The target is the excreted virulence factor EspC (type VII ESX diderm) from Nocardioides, possibly a single domain of it.

Target sequence: MAGKHGQELGADLGALWYAGNHDLPQVADDYWVAWAATPSSTSGSCRRGGGLGVDPGASIDAFEDRINKMLLDTNIALTEVGKALCWVADEYRRTDESCEAEFNRRRAALQAAGGA

Starting minibinder: MKEDKKKESKKEKKKKRIKILFKIFERLEKLFDKLIKLLKKSSNTHEGKIIKKKLVDFIKKVMKQNEKLFKEMKKILYS

A model of the two together, with the target as the first chain:
């Protein structure tokens, strides 16, 4: 099968798509959860408005502020990588019809199994 | 003395936070290992080279950010 098989390329692109749409968001969520769990980072929108007894001097620890910023920045970066992987996978799958068919089969199977 | 015990309590809180961050960092390392292996499997077509380059650049950027944080965590643990 030539393209060395569009099927092989399609499967590889499907695996990359899954990493971008599932594995990366899972790690990004870990970063988000860690950000939200920090005591000095109680900046949930509802909590801020009704956050009675919230400590507004919470940025006393410069270390915690830097950690919280890095957690959020990494969460955003992982989301951007996921979008880039999906965009590139979409560009490449159109190079061959059997590649596109296999990519669509893999994406549908993955979406049915674990959803995103 | 009492002051020593107060310092120990603050160090314990820092230790707990550092443990959580180490766990998250390990998960990120595992994800990066997966991504690198997938990139090695991808074909060496022109398009495959572009994907590899973009992903490697992003991985290096995120690794640098986390390494910087890791160094700061070590400084706090030892000082």
């Amino acid at each position: 099968m030539a393209g060395k098989h569009g099927q092989e390329l399609g499967a590889d692109l499907g695996a990359l798509w899954y990493a971008g749409n599932h594995d990366l968001p899972q790690v990004a969520d870990d970063y988000w959860v860690a950000w939200a769990a920090t005591p000095s980072s109680t900046s949930g929108s509802c909590r801020r408005g009704g956050g009675l007894g919230v400590d507004p001097g919470a940025s006393i620890d410069a270390f915690e502020d830097r950690i919280n910023k890095m957690l959020l920045d990494t969460n955003i970066a992982l989301t951007e990588v996921g979008k880039a992987l999906c965009w590139v996978a979409d560009e490449y799958r159109r190079t061959d019809e059997s590649c596109e068919a296999e990519f669509n089969r893999r994406r549908a199977a993955l979406q049915a199994a674990g959803g995103a | 003395m009492k002051e020593d015990k107060k310092k120990e309590s603050k160090k314990e809180k820092k230790k707990k936070r550092i443990k959580i961050l180490f766990k998250i960092f390990e998960r990120l390392e595992k994800l990066f290992d997966k991504l690198i292996k997938l990139l090695k499997k991808s074909s060496n077509t022109h398009e495959g080279k572009i994907i590899k380059k973009k992903l490697v650049d992003f991985i290096k950027k995120v690794m640098k950010q986390n390494e910087k944080l890791f160094k700061e965590m070590k400084k706090i643990l030892y000082s």

All structures and binding effects here are computed, and none has been tested experimentally.

The first mutant carries Leu21→Arg, Ile24→Leu, Leu55→Glu and Lys68→Leu. Binder Leu21, Ile24 and, marginally, Leu55 touch target Leu71, Tyr31 and Leu85, respectively; Lys68 has no steady partner. The set is a heavy loser for predicted binding. No reliable complex emerges, perhaps because two new charges face nonpolar surface.

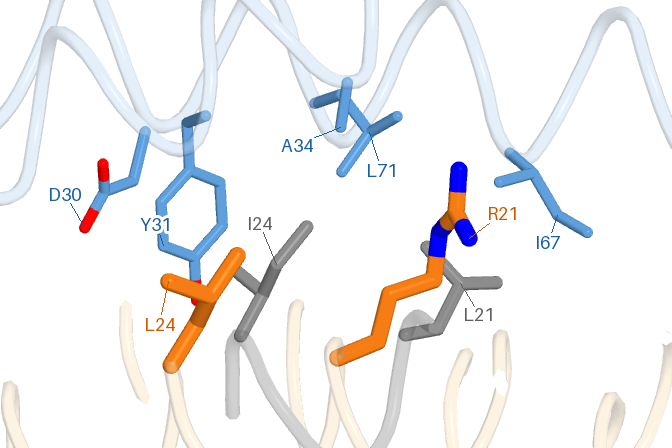
Leu21→Arg and Ile24→Leu near target Tyr31 and Leu71, with old side chains gray, new ones orange and target residues blue. Here and below, any dashes link polar atoms that lie close in one sampled model; some don't hold up in repeat predictions, and the text doesn't count them.

Next come Leu21→Gly, Leu28→Thr, Leu69→Ile and Met73→Leu. The original residues contact, in order, target Leu71; Val27, Tyr31 and Leu78; Ile67 and Met70; and Phe63. The expected effect on affinity is detrimental. The pose is uncertain; glycine and threonine may leave hydrophobic surface uncovered.

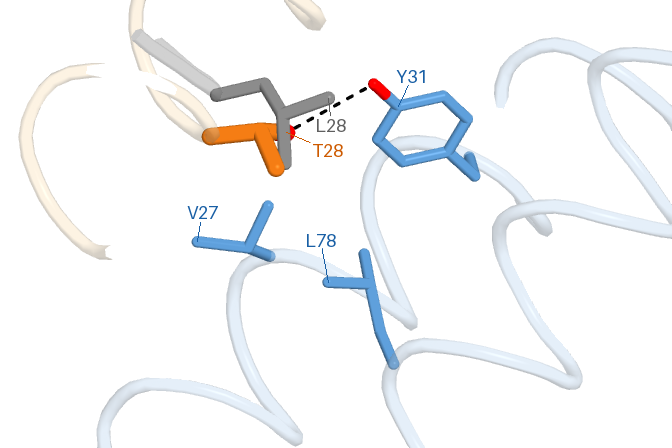
Leu28→Thr beside target Val27, Tyr31 and Leu78.

Glu72→Gln and Ile76→Leu alter two residues resting on target Phe63, with Glu72 also pairing with target Arg66. Predicted affinity declines from the incumbent, the best design so far. Both replacements still meet Phe63, but the Arg66 salt bridge disappears, a plausible cost despite a new one between binder Lys14 and target Glu64.

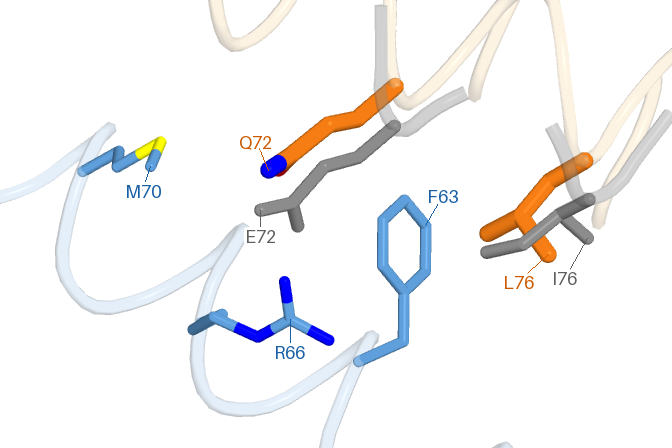
Glu72→Gln and Ile76→Leu near target Phe63 and Arg66.

Another mutant combines Arg27→Tyr, Leu31→Phe, Leu38→His and Gln65→Met. Binder Arg27 pairs with target Asp30, Leu31 covers target Asp23, Leu24 and Val27, and Leu38 meets target Ala15 and Leu16; Gln65 lacks a steady contact. Computationally, it binds far less favorably than the incumbent. Its placement is unresolved, with lost charge pairing and bulky rings both possible causes.

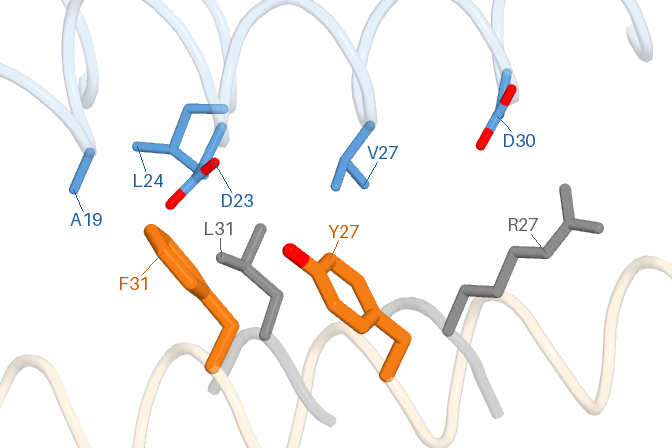
Leu31→Phe and Arg27→Tyr near target Leu24, Val27 and Asp30.

Leu31→Ile, Ile51→Lys, Leu55→Ser and Glu72→Arg revisit three contact positions and add Ile51, which lies against target Val88 and Tyr92. Applied to the incumbent, they strongly disfavor predicted binding. No dependable pose results. Binder Arg72 could repel target Arg66, and Lys51 brings charge to a hydrophobic patch.

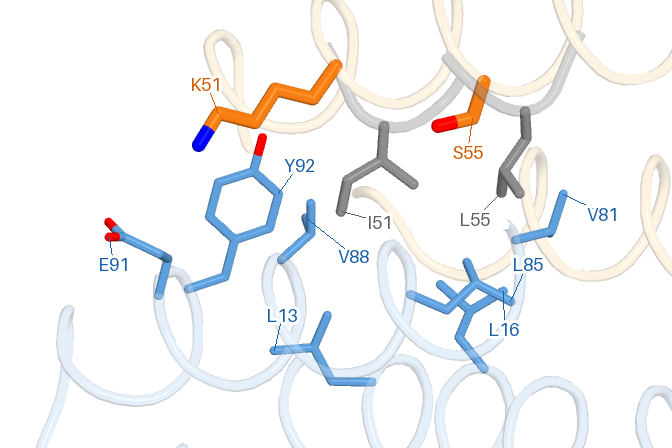
Ile51→Lys and Leu55→Ser, overlaid on the earlier pose, near target Leu85, Val88 and Tyr92.

Leu38→Val shortens the side chain on target Ala15 and Leu16, while Glu47→Lys changes a loop residue that touches target Tyr92 and forms a backbone hydrogen bond with it. The pair loses badly in predicted binding. The complex is poorly defined; valine's shorter reach and weaker helix preference may contribute.

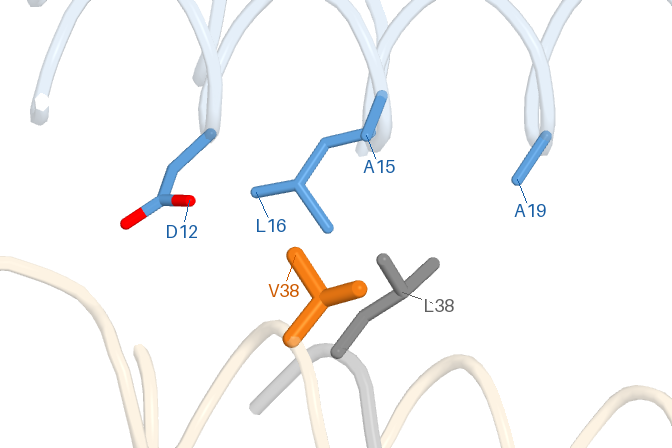
Leu38→Val beside target Ala15 and Leu16.

Arg17→Leu, Leu35→Met, Lys41→Asn and Phe58→Leu follow. Binder Arg17 bonds to target Thr38 and Glu64, Leu35 meets target Leu24, Lys41 grazes target Asp12, and Phe58 covers target Val81. The computed effect on affinity is harmful. No pose is trustworthy, and leucine's inability to make arginine's polar bonds is one candidate explanation.

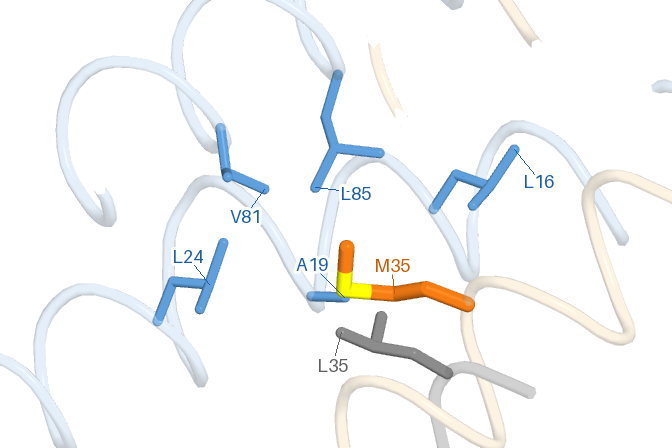
Leu35→Met near target Leu24 and Leu85.

Phe58→Leu recurs with Glu72→Phe, changing the partners of target Val81 and of target Phe63 and Arg66. Predicted affinity falls far below the incumbent's. The binder finds no clear position, possibly because it gives up both an aromatic contact and a salt bridge.

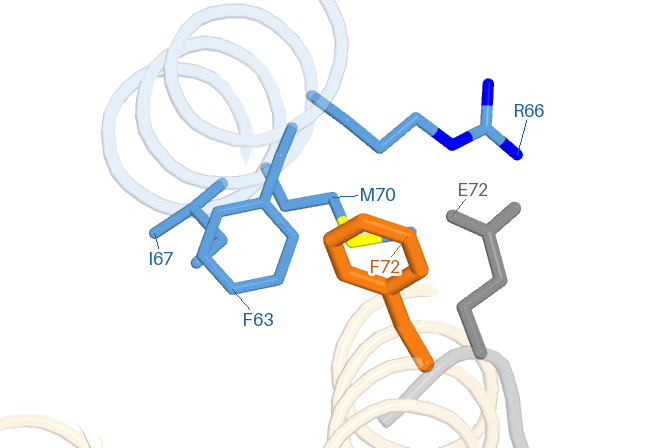
Glu72→Phe near target Phe63 and Arg66.

Ile24→Ser, Leu31→Ile, Leu55→Phe and Gln65→Asn replace residues at target Tyr31, Val27 and Leu85, plus the unengaged Gln65. In the model, this mutant binds much less well than the incumbent. Its pose is unreliable. Serine offers little nonpolar surface, and isoleucine's branching may fit poorly at position 31.

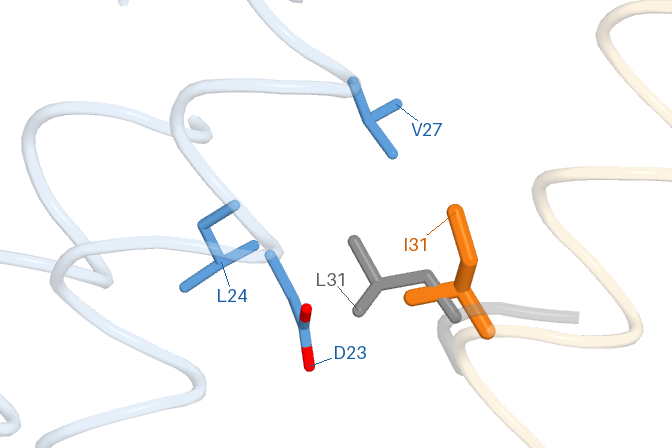
Leu31→Ile, overlaid on the earlier pose, beside target Asp23, Leu24 and Val27.

Gly48→Ala changes a loop residue that brushes target Tyr92, and Lys52→Leu a second-helix residue with no steady contact. Together they strongly favor predicted binding, and both are carried forward. Binder Ala48 now rests on Tyr92 as Ile51 leaves it; Leu52 has no consistent partner. Added packing or a stiffer loop may help, but neither substitution is isolated.

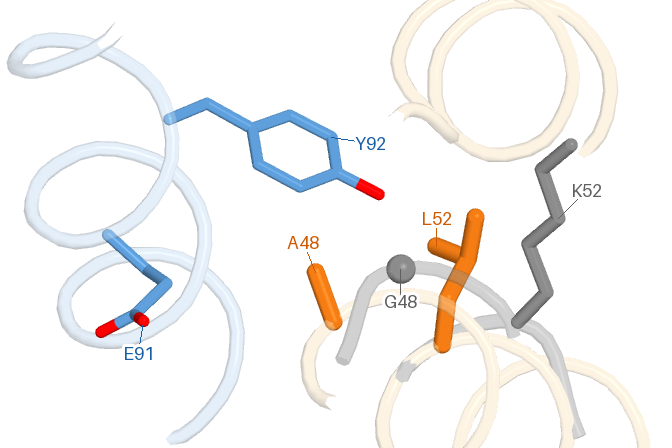
Gly48→Ala and Lys52→Leu, with the old binder superposed, near target Glu91 and Tyr92.

The next mutant carries Arg17→Lys, Asn66→Gln, Leu69→Ile and Glu72→Lys. In the new incumbent, Arg17 hydrogen-bonds to target Asn68, and Asn66 to target Tyr31 and Thr74. Binder Leu69 lies on target Arg66, Ile67 and Met70, and Glu72 pairs with that arginine. The combination is a major loser for modeled binding. No convincing complex forms, perhaps reflecting altered hydrogen-bond geometry and charge reversal.

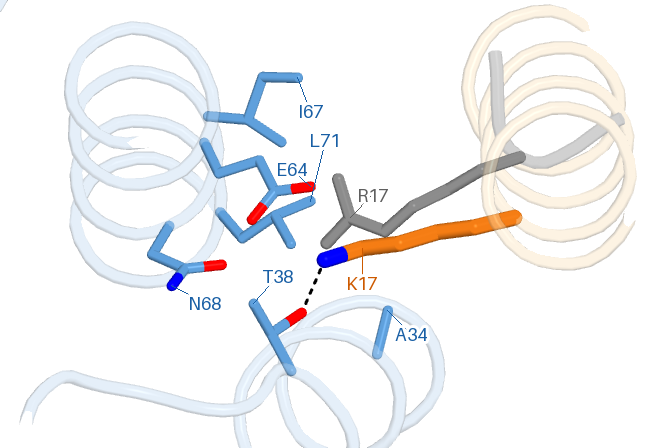
Arg17→Lys near target Thr38, Glu64 and Asn68.

Arg27→Gln and Phe32→Met, at residues contacting target Asp30 and Leu78, accompany Lys41→His and Lys49→Arg. Binder Lys41 sits near the like-charged target Lys4, while Lys49 has no regular partner. The expected effect on affinity is severely detrimental. The pose is undetermined; losing the Asp30 salt bridge may again matter.

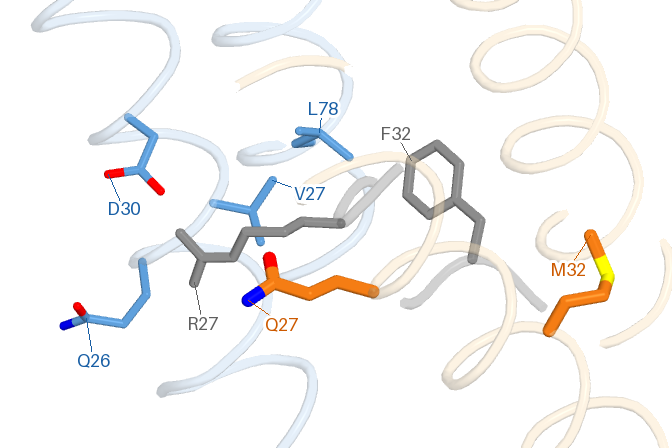
Arg27→Gln and Phe32→Met near target Asp30 and Leu78.

Leu28→Gln, Leu39→Ile, Lys41→Arg and Leu69→Lys alter residues beside target Tyr31, Leu16 and Leu85, Lys4, and Met70, respectively. Predicted affinity shows no real departure from the incumbent, which stays. Binder Gln28 hydrogen-bonds to target Tyr31 while Asn66 stops doing so, and Arg41 pairs with target Asp12. Binder Ile39 and Lys69 retain only target Leu85 and Met70. New polar bonds may offset the reduced packing.

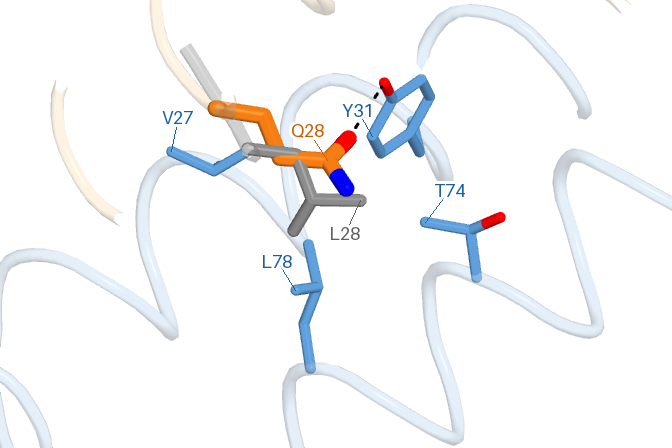
Leu28→Gln beside target Tyr31 and Leu78.

Ile24→Met changes the residue on target Asp30 and Tyr31, alongside Lys49→Asp at an unengaged loop position. Computationally, the mutant binds unfavorably compared with the incumbent. Binder Met24 keeps both partners and adds target Ala34, while Asp49 skims target Tyr92. These contacts do not explain the decline.

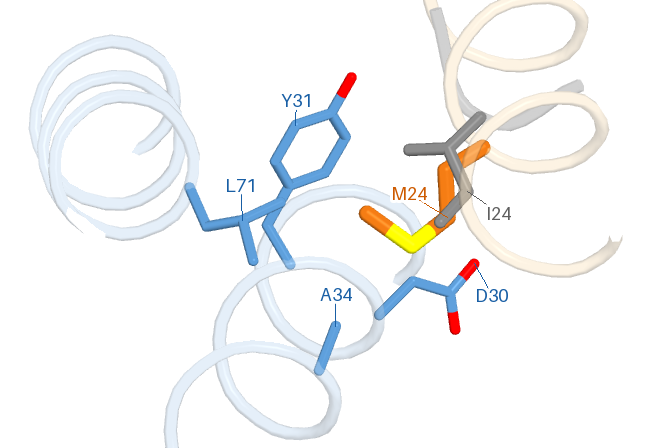
Ile24→Met near target Asp30, Tyr31 and Ala34.

Leu38→Ile and Asn66→His affect the packing on target Ala15 and Leu16 and the hydrogen bonds to target Tyr31 and Thr74. Applied to the incumbent, they sharply disfavor predicted binding. Those contacts all persist, and binder His66 adds packing on Tyr31 and Thr74. The cause is unclear, though either new shape could introduce strain.

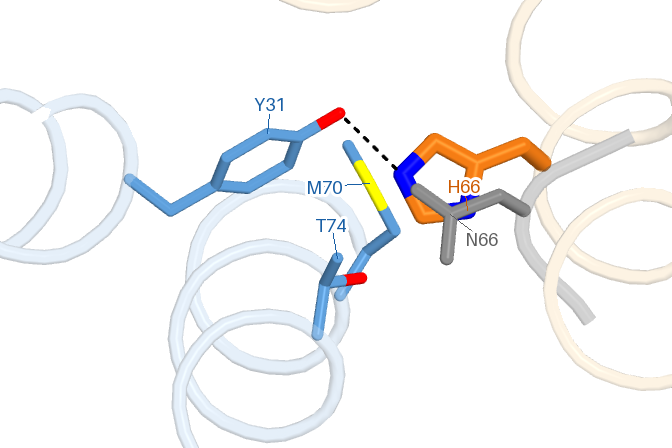
Asn66→His among target Tyr31, Met70 and Thr74.

Leu28→Glu and Glu72→Asp replace the residue on target Val27, Tyr31 and Leu78 and the partner of target Arg66. The pair loses heavily in predicted binding. No credible pose remains. A charge at position 28 may be harder to bury than neutral glutamine, and aspartate may fall short of the arginine.

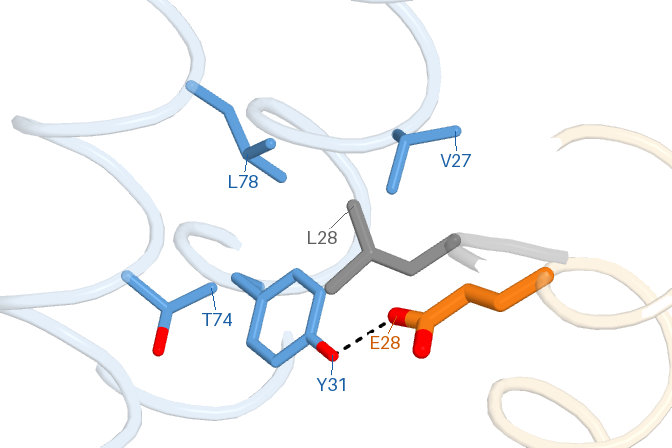
Leu28→Glu beside target Val27, Tyr31 and Leu78.

Lys14→Leu, Lys41→Arg, Ser42→Leu and Lys49→Asp come next. Neither Lys14 nor Lys49 has a steady contact, Lys41 neighbors target Lys4, and Ser42 grazes target Leu9, Asp12 and Leu13. The expected effect on affinity is beneficial, and all four are kept. Binder Leu14 covers target Phe63 and Glu64, Leu42 meets target Asp12, Leu13 and Leu16, and Arg41 pairs with Asp12. Asp49 only skims target Tyr92, while the binder's N-terminal stretch gains target Pro56 and Ile60. Broader packing probably helps, since Arg41 and Asp49 each appeared earlier without a net gain, though always with other substitutions.

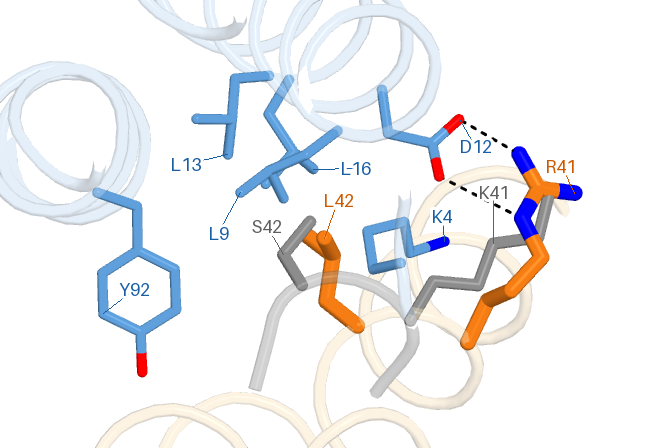
Ser42→Leu and Lys41→Arg near target Asp12, Leu13 and Leu16.

This mutant is the overall best, with a confidently modeled interface and far better predicted binding than the start. It carries Lys14→Leu, Lys41→Arg, Ser42→Leu, Gly48→Ala, Lys49→Asp and Lys52→Leu, and its Leu52 now contacts target Val88 and Tyr92.

Final sequence: MKEDKKKESKKEKLKKRIKILFKIFERLEKLFDKLIKLLKRLSNTHEADIILKKLVDFIKKVMKQNEKLFKEMKKILYS

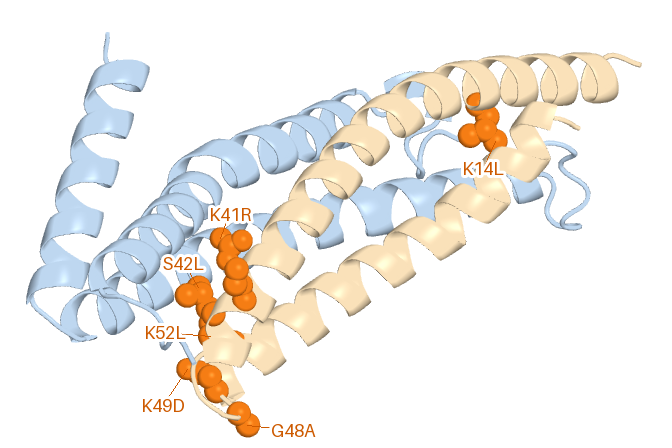
The final complex, with the target pale blue, the binder pale orange and side chains differing from the start as orange spheres.

The predictions favor two binder helices laying nonpolar side chains along the target's helices. The first uses leucines at 14, 21, 28, 31, 35, 38 and 42, with Ile24 and Phe32, to cover a strip including target Leu16, Val27, Tyr31, Phe63, Leu71 and Leu78. The second places Leu52 at target Tyr92, Phe58 at target Val81, and Leu69, Met73 and Ile76 around target Phe63. A small nonpolar Ala48 appears to suit the connecting loop.

The favored polar partners are binder Arg17 for target Glu64 and Asn68, Arg27 for target Asp30, Arg41 for target Asp12, Asn66 for target Tyr31 and Thr74, and Glu72 for target Arg66. The models argue against breaking these pairs, burying charge at 21 or 28, and even conservative swaps at 24, 31 or 38. Because substitutions always came in groups, these single-position preferences remain inferences.